Q: What chemical problem does this site pose for a binder?

A: The target is HpaR, the homoprotocatechuate degradation operon regulator from Hyphomicrobiales. The site is mostly helical, with small nonpolar side chains lying among glutamates and arginines, so a binder has to cover a greasy patch while accommodating charges of both signs. All structures and outcomes here are computed predictions, plausible but unverified by measurement.

Q: These are the sequences, each numbered sequentially, without an antibody numbering scheme.

Target: MLPRDTRRSLPIALLRAREAVMSRFRPMLAEHGVTEQQWRTLRVLYEAGAIEAAELAQRACVLPPSLTRIIMALEERGLLTRTRHEKDGRRVLLDITDRGRTLIAAVTPESVAIYREMEAKFGKEEIERLLDQLESLVDAL

Starting nanobody: DVQLQESGGGLVQAGGSLRLSCAASGSITDFLLRGWWRQAPGKEREFVARISKSGSTFLADSVKGRFTISIDSAENTLALQMNRLKPEDTAVYYCFAIGRSAYWGQGTQVTVSS

Computed backbone of the complex, before any changes:
């Protein structure tokens, strides 16, 4: 007796779906000089403002060793910076710089265009339903 | 640190043309991507156009068919040819470049009178 067919395996389906989506963005991101993980990291900082590395890793869905390398690379490029927490100087906050905001601004129009193409192909309502179900799945587990 | 310098702005009547130029410290061809943004009074910065190292271009819908972005290797400049200008195109135009980091120029004013 075999487990579920790989086409109906939830973990495998999620991997295939992720790759199908990200294969649309990855060439465009490369033209802007960023990896997928660097892009996610900058986007989280842009949205959240200054936050700690642990929260950044969680929200950007990046393992801590990978995030350390990403932070170093982005800091060396002048795209993010470290500041000290006002209430506890031992705690370090990561924040996006004006140059990082410039990179976000340059990527955003093309990112939006790619997303709209996916909406046209798959359906705008279908994407929203999928997002709702993914959020429900995450919340249940 | 990279320095970007815009030129070519000015006053022009609607329907007219302008050509903006951007010079970089070092070679303009060394960047992965370079382009133009603009900011009208009281508005946020708006993307205009960019050209990648490979020559691939992307333009905002509002300027497609009217603006052309290019690299002039002989003059070591990024150019924006703006045709059929409208009052809505009035803004400060900023050059930007993506390489090791991301950079802006100081901006050049473009004013389109009706």
């Amino acid at each position: 007796m075999l487990p579920r067919d790989t086409r109906r395996s939830l973990p495998i389906a999620l991997l295939r779906a992720r790759e199908a989506v990200m294969s649309r963005f990855r060439p465009m991101l490369a033209e802007h000089g960023v990896t997928e993980q660097q892009w996610r990291t900058l986007r989280v900082l842009y949205e959240a403002g200054a936050i700690e590395a642990a929260e950044l890793a969680q929200r950007a869905c990046v393992l801590p060793p990978s995030l350390t390398r990403i932070i170093m690379a982005l800091e060396e490029r002048g795209l993010l910076t470290r500041t000290r927490h006002e209430k506890d100087g031992r705690r370090v906050l990561l924040d996006i710089t004006d140059r990082g905001r410039t990179l976000i601004a340059a990527v955003t129009p093309e990112s939006v265009a790619i997303y709209r193409e996916m909406e046209a192909k798959f359906g705008k309502e279908e994407i929203e339903r999928l997002l709702d179900q993914l959020e429900s799945l995450v919340d249940a587990l | 640190d990279v320095q970007l310098q815009e030129s070519g702005g000015g006053l022009v009547q609607a329907g007219g043309s302008l050509r903006l130029s951007c010079a970089a410290s070092g070679s303009i061809t060394d960047f992965l991507l370079r382009g133009w943004w603009r900011q009208a009074p009281g508005k946020e910065r708006e993307f205009v156009a960019r050209i990648s190292k490979s020559g691939s271009t992307f333009l905002a819908d509002s300027v497609k068919g009217r603006f052309t972005i290019s690299i002039d290797s002989a003059e070591n400049t990024l150019a924006l040819q703006m045709n059929r200008l409208k009052p809505e195109d009035t803004a400060v135009y900023y050059c930007f470049a993506i390489g090791r980091s991301a950079y802006w120029g100081q901006g050049t004013q473009v004013t389109v009178s009706s």

Every change is to the nanobody, and the starting sequence is the initial working design. Does Leu32Asn with Ser56Gly strengthen or weaken the complex?

A: It is predicted to do neither, so the working design stays. In CDR1, Leu32 only grazes target Glu31, His32 and Gly33, whereas the asparagine rests against that histidine. In CDR2, the glycine gives up the serine's faint contact with target Glu31. Binder Ile98 also reaches target Ala106, but the shifts bring no clear net gain.

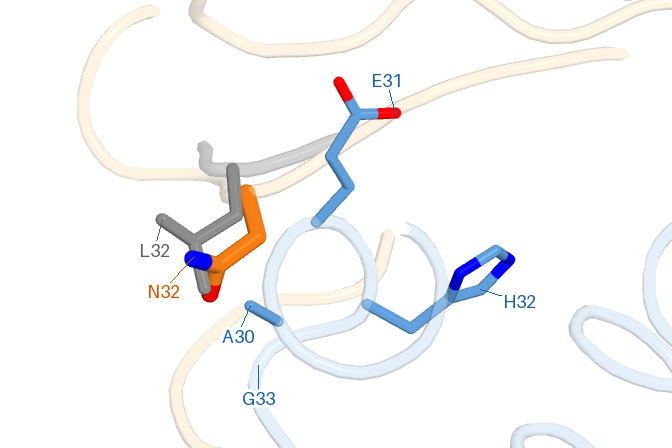
Leu32Asn beside target Glu31, His32 and Gly33, with the old side chain gray, the new one orange and target residues blue. Here and below, any dashes link polar atoms that lie close in one sampled model; some don't hold up in repeat predictions, and the text doesn't count them.

Q: Does Leu32Asn with Leu33Thr improve affinity?

A: Yes, predicted affinity improves, and this variant becomes the working design. Asn32 lies against target His32 and Gly33, while Thr33 keeps the leucine's contact with the histidine. Binder Trp37 gains target Thr102, Ile98 gains target Ala106, and the backbone of binder Gly99 hydrogen-bonds to target Arg77, although binder Ala102 leaves target Leu103. Smaller CDR1 side chains may let the nanobody settle more closely, but neither change is tested alone.

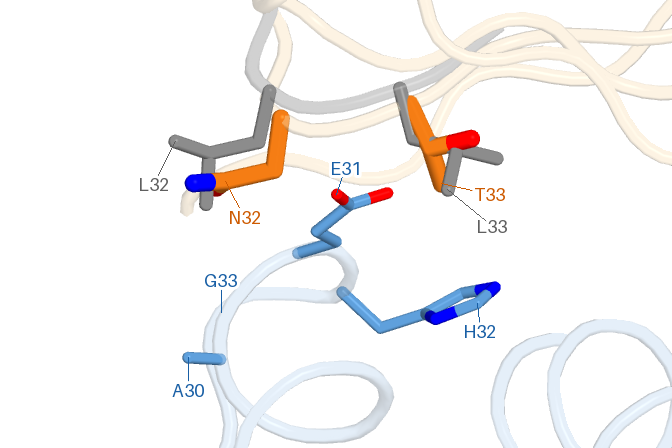
Leu32Asn and Leu33Thr near target Glu31, His32 and Gly33.

Q: Which binds more tightly, the Ser54Asp variant or the working design?

A: The working design, by a wide predicted margin. Ser54 in CDR2 sits at the edge of target Glu31, and with aspartate there the nanobody has no reliable placement. Repulsion between neighbouring carboxylates is a likely cause.

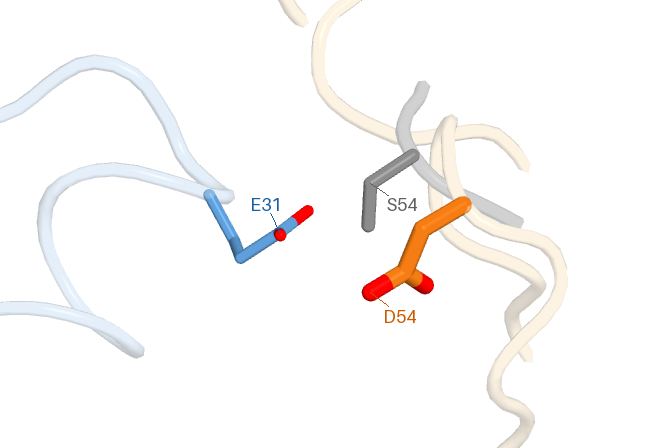
Ser54Asp beside target Glu31.

Q: Do Ser101Phe and Tyr103Arg together strengthen or weaken the complex?

A: They weaken it greatly in the prediction. In CDR3, Ser101 hydrogen-bonds to the backbone of target Arg77, and Tyr103 lies against target Arg99. The variant finds no convincing fit. Phenylalanine cannot make the serine's side-chain bond, and the new arginine would face another positive charge, so either could be responsible.

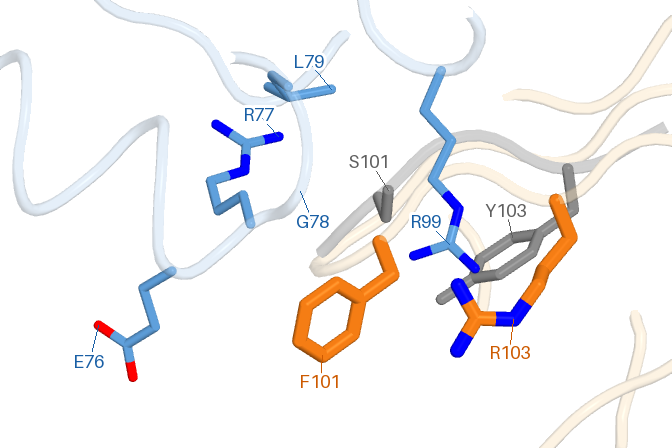
Ser101Phe and Tyr103Arg near target Arg77, Gly78 and Arg99.

Q: Is affinity improved by Ser56Thr with Ala102Leu?

A: No, predicted affinity drops sharply. Ser56 hardly meets target Glu31, while Ala102 in CDR3 nestles against target Arg99 and Thr102. No dependable arrangement emerges for the variant. Leucine may be too large for the alanine's space, though the threonine cannot be cleared of blame.

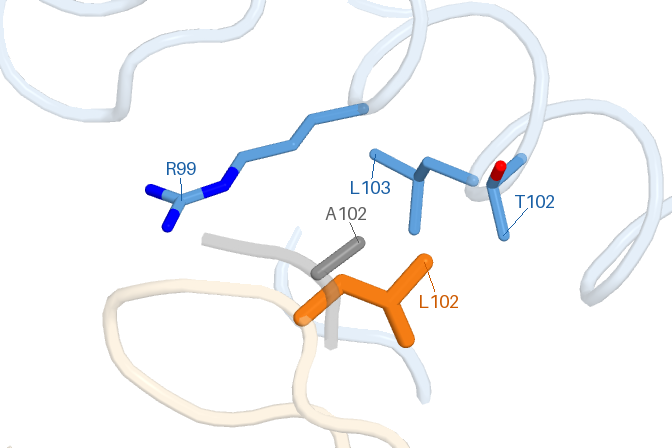
Ala102Leu near target Arg99, Thr102 and Leu103.

Q: Compare Thr33Gly plus Ser101Ile with the working design: which holds the target more tightly?

A: The working design is predicted to, by far, and the variant's position on the target is unresolved. Glycine removes the side chain that meets target His32, and isoleucine replaces the serine that bonds to the backbone of target Arg77 with nonpolar bulk. Either loss might matter.

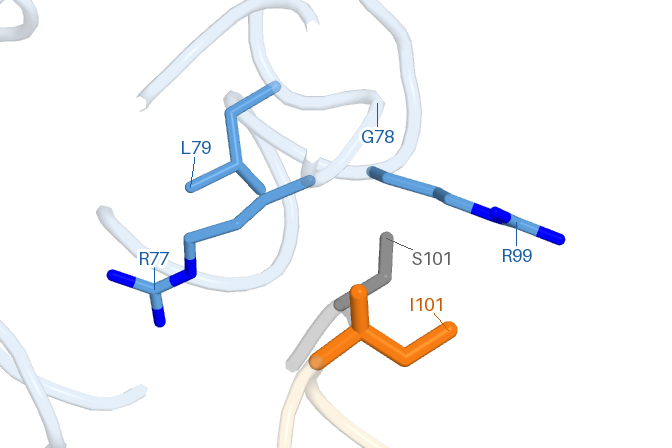
Ser101Ile near target Arg77, Gly78, Leu79 and Arg99.

Q: Does Ser54Thr strengthen the complex or weaken it?

A: Neither, as modelled, and it is not carried forward. Threonine brushes target Glu31 just as serine does, while binder Asn32 slips off target Gly33. The position seems to accept a slightly larger neutral side chain, which fits charge being the trouble with aspartate.

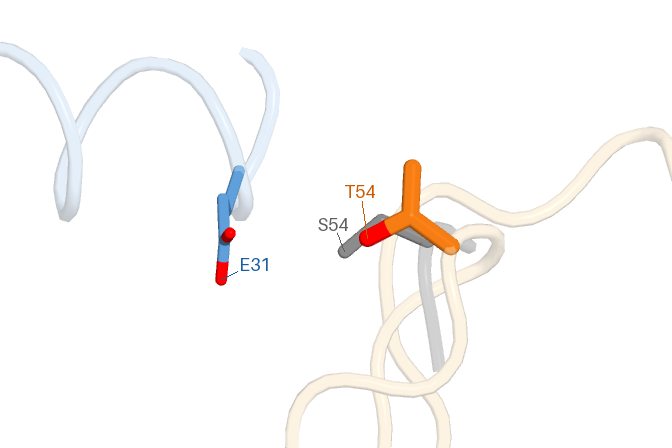
Ser54Thr beside target Glu31.

Q: Does affinity improve with Ser101Thr and Tyr103Phe?

A: No, computed affinity drops. Thr101 preserves the bond to the backbone of target Arg77 and adds contact with target Arg99, against which Phe103 still lies as the tyrosine does. These contacts leave the decline unexplained, and the added methyl cannot be separated from the missing hydroxyl.

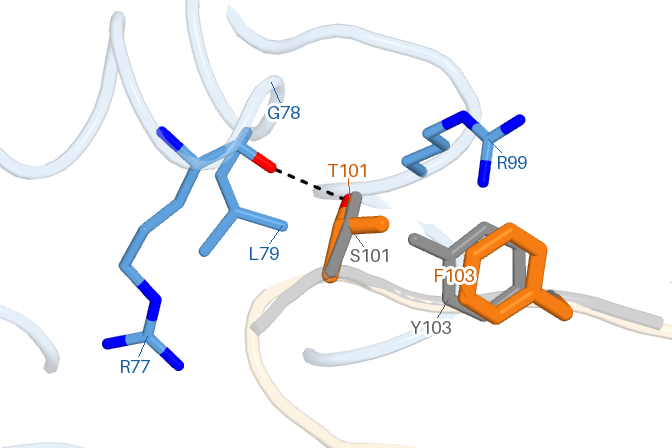
Ser101Thr and Tyr103Phe near target Arg77 and Arg99.

Q: Between the working design and a variant with Thr33Gln and Arg50Asn, which binds more tightly?

A: The prediction strongly favors the working design. Its Thr33 meets target His32, and its Arg50, in CDR2, forms salt bridges with target Glu31 and Glu110. The variant has no credible docked position. Asparagine lacks arginine's charge and reach, and glutamine may crowd the histidine, but their effects are entangled.

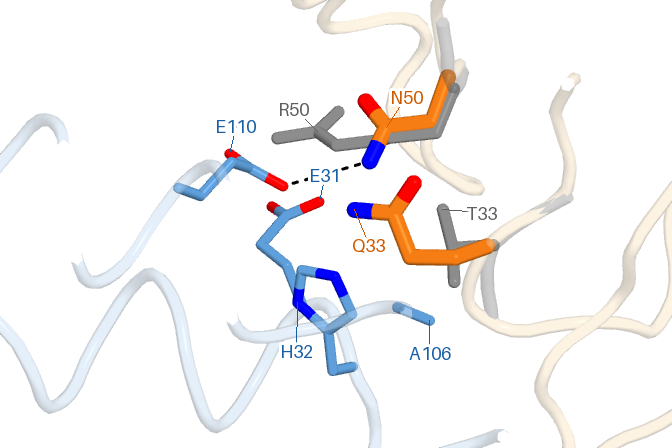
Arg50Asn and Thr33Gln near target Glu31, His32 and Glu110.

Q: Would Phe58Met with Phe96Met strengthen or weaken the complex?

A: The pair is expected to weaken it. Phe58 in CDR2 covers target Pro109, Glu110 and Ala113, whereas methionine misses the alanine. In CDR3, Met96 retains the phenylalanine's contact with target Ala106. Neighbours rearrange too: binder Trp37 trades target Thr102 for Pro109, binder Ala102 trades target Arg99 for Leu103, and binder Trp104 gains a hydrogen bond to target Thr102. Flexible chains may cover this helix less well than flat rings.

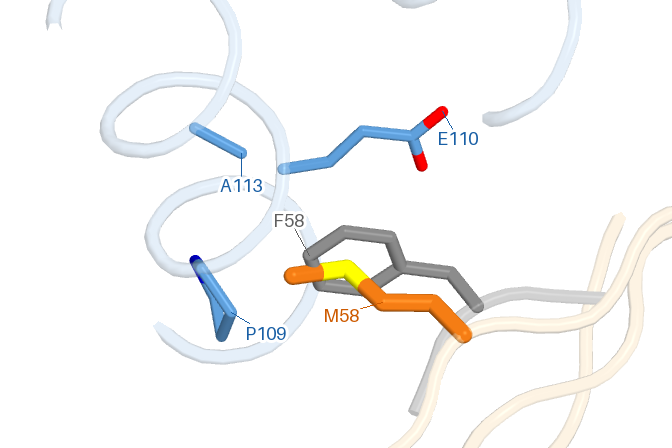
Phe58Met near target Pro109, Glu110 and Ala113.

Q: Do Phe58Tyr and Arg100Gln improve affinity?

A: No, modelled affinity falls. Tyr58 keeps target Glu110 but loses Pro109 and Ala113, perhaps because its hydroxyl suits that nonpolar patch poorly. In CDR3, Gln100 keeps the backbone hydrogen bond to target Arg77 and leans on that residue, but loses arginine's salt bridge with target Glu76. Both changes sacrifice something, and neither can be singled out.

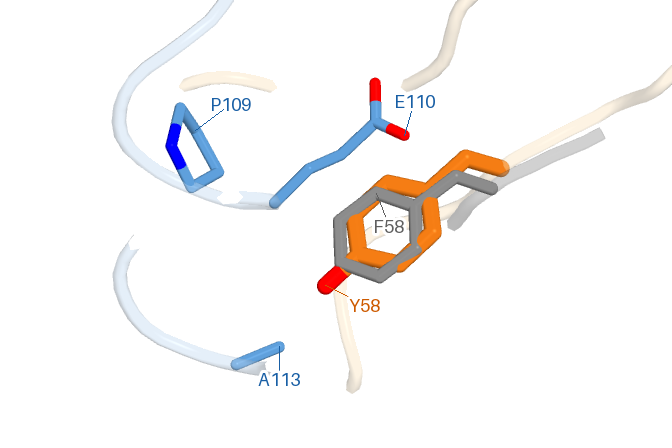
Phe58Tyr near target Pro109, Glu110 and Ala113.

Q: Which is the tighter binder, the Arg50Ile variant or the working design?

A: The working design, with a large predicted lead. Isoleucine cannot pair with target Glu31 and Glu110 as arginine does, and no trustworthy complex emerges. This lone change suggests that the acidic patch needs a long, positive partner, consistent with the earlier variant carrying Arg50Asn.

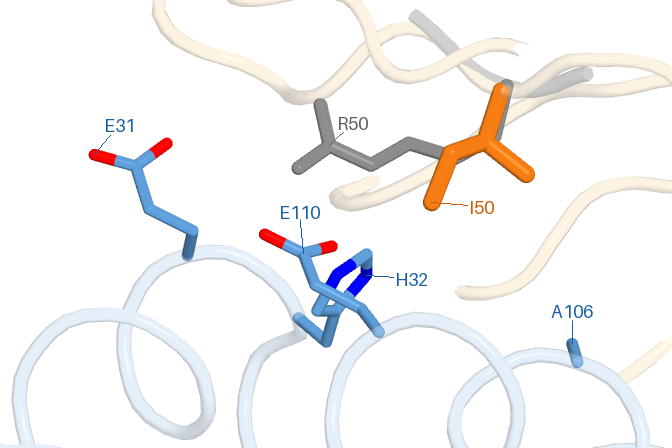
Arg50Ile near target Glu31, His32 and Glu110.

Q: Does Tyr103Arg by itself strengthen or weaken the complex?

A: It weakens the predicted complex severely, leaving the placement uncertain. The ring lying on target Arg99 is replaced by a like charge, which probably repels it. That would suffice to explain the earlier result with Ser101Phe, so the phenylalanine's own effect remains unknown.

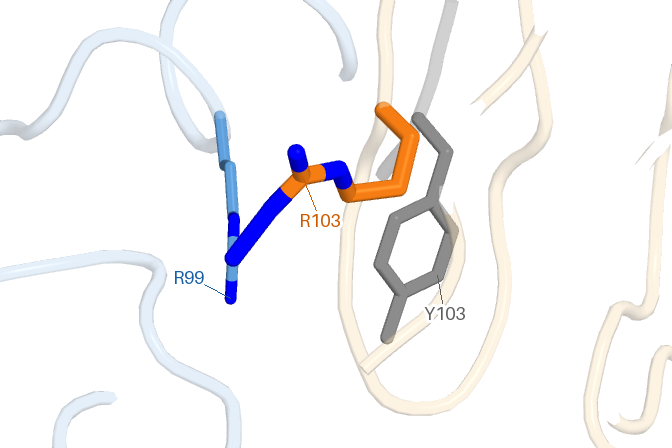
Tyr103Arg beside target Arg99.

Q: Does Tyr103Trp improve affinity?

A: Yes, predicted affinity rises, and this variant becomes the working design. Tryptophan lies against target Arg99, as tyrosine does, so the gain comes without a new partner. Its broader, electron-rich ring may offer better packing and cation–π attraction. That reading fits the result with arginine and is compatible with the one involving phenylalanine.

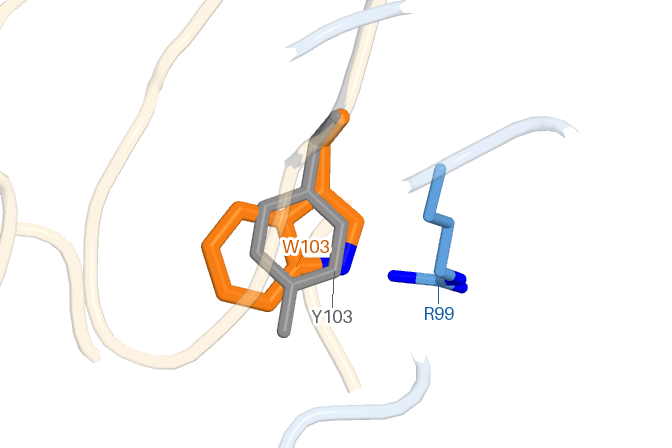
Tyr103Trp beside target Arg99.

Q: Set Thr33Val against the working design: which binds more tightly?

A: Neither; they look equivalent in the prediction, so threonine stays. The similarly shaped valine keeps the contact with target His32, suggesting that the hydroxyl is dispensable. Binder Arg100 loses its salt bridge with target Glu76, with no evident net cost.

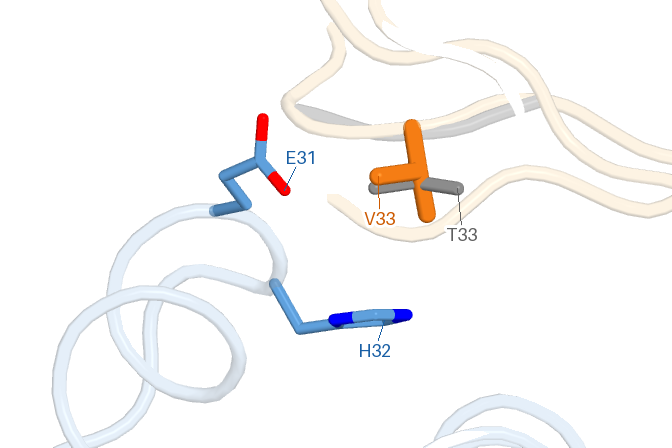
Thr33Val near target Glu31 and His32.

Q: Which design comes out best overall?

A: The one carrying Leu32Asn, Leu33Thr and Tyr103Trp. It is predicted to bind far better than the starting nanobody, although confidence in its interface is only moderate.

Final nanobody: DVQLQESGGGLVQAGGSLRLSCAASGSITDFNTRGWWRQAPGKEREFVARISKSGSTFLADSVKGRFTISIDSAENTLALQMNRLKPEDTAVYYCFAIGRSAWWGQGTQVTVSS

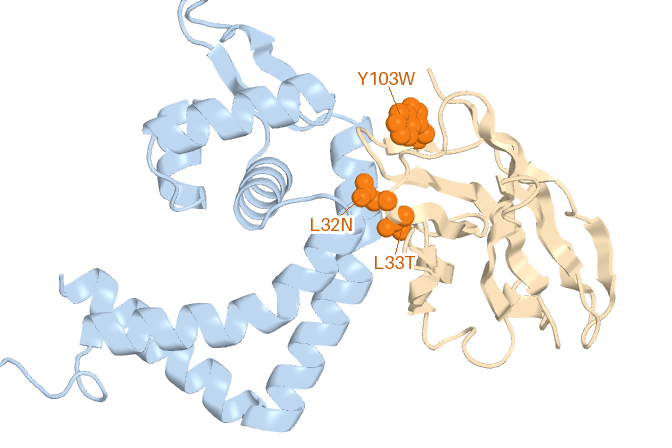
The whole final complex, with the target pale blue, the binder pale orange and side chains that differ from the start as orange spheres.

Q: What does this target want from a binder?

A: The predictions most directly favor an aromatic ring at binder position 103, best of those tried tryptophan, against target Arg99, and arginine at binder position 50. In the final model, that arginine pairs with target Glu110, while binder Ser52 and Ser54 hydrogen-bond to target Glu31. Beside target His32, they favor asparagine at binder position 32 together with a compact, branched side chain at 33.

Binder Trp37, Phe47, Phe58, Phe96, Ile98 and Trp104 cover the helical face running from target Asp98 to Ala113, and binder residues 99 to 101 hydrogen-bond to target Arg77. Evidence from paired changes tentatively favors keeping both Phe58 and Phe96, along with Arg100 and the small Ser101 and Ala102.

The clearest things to avoid, according to the predictions, are a negative charge beside target Glu31, a positive charge facing target Arg99, and a nonpolar replacement for binder Arg50.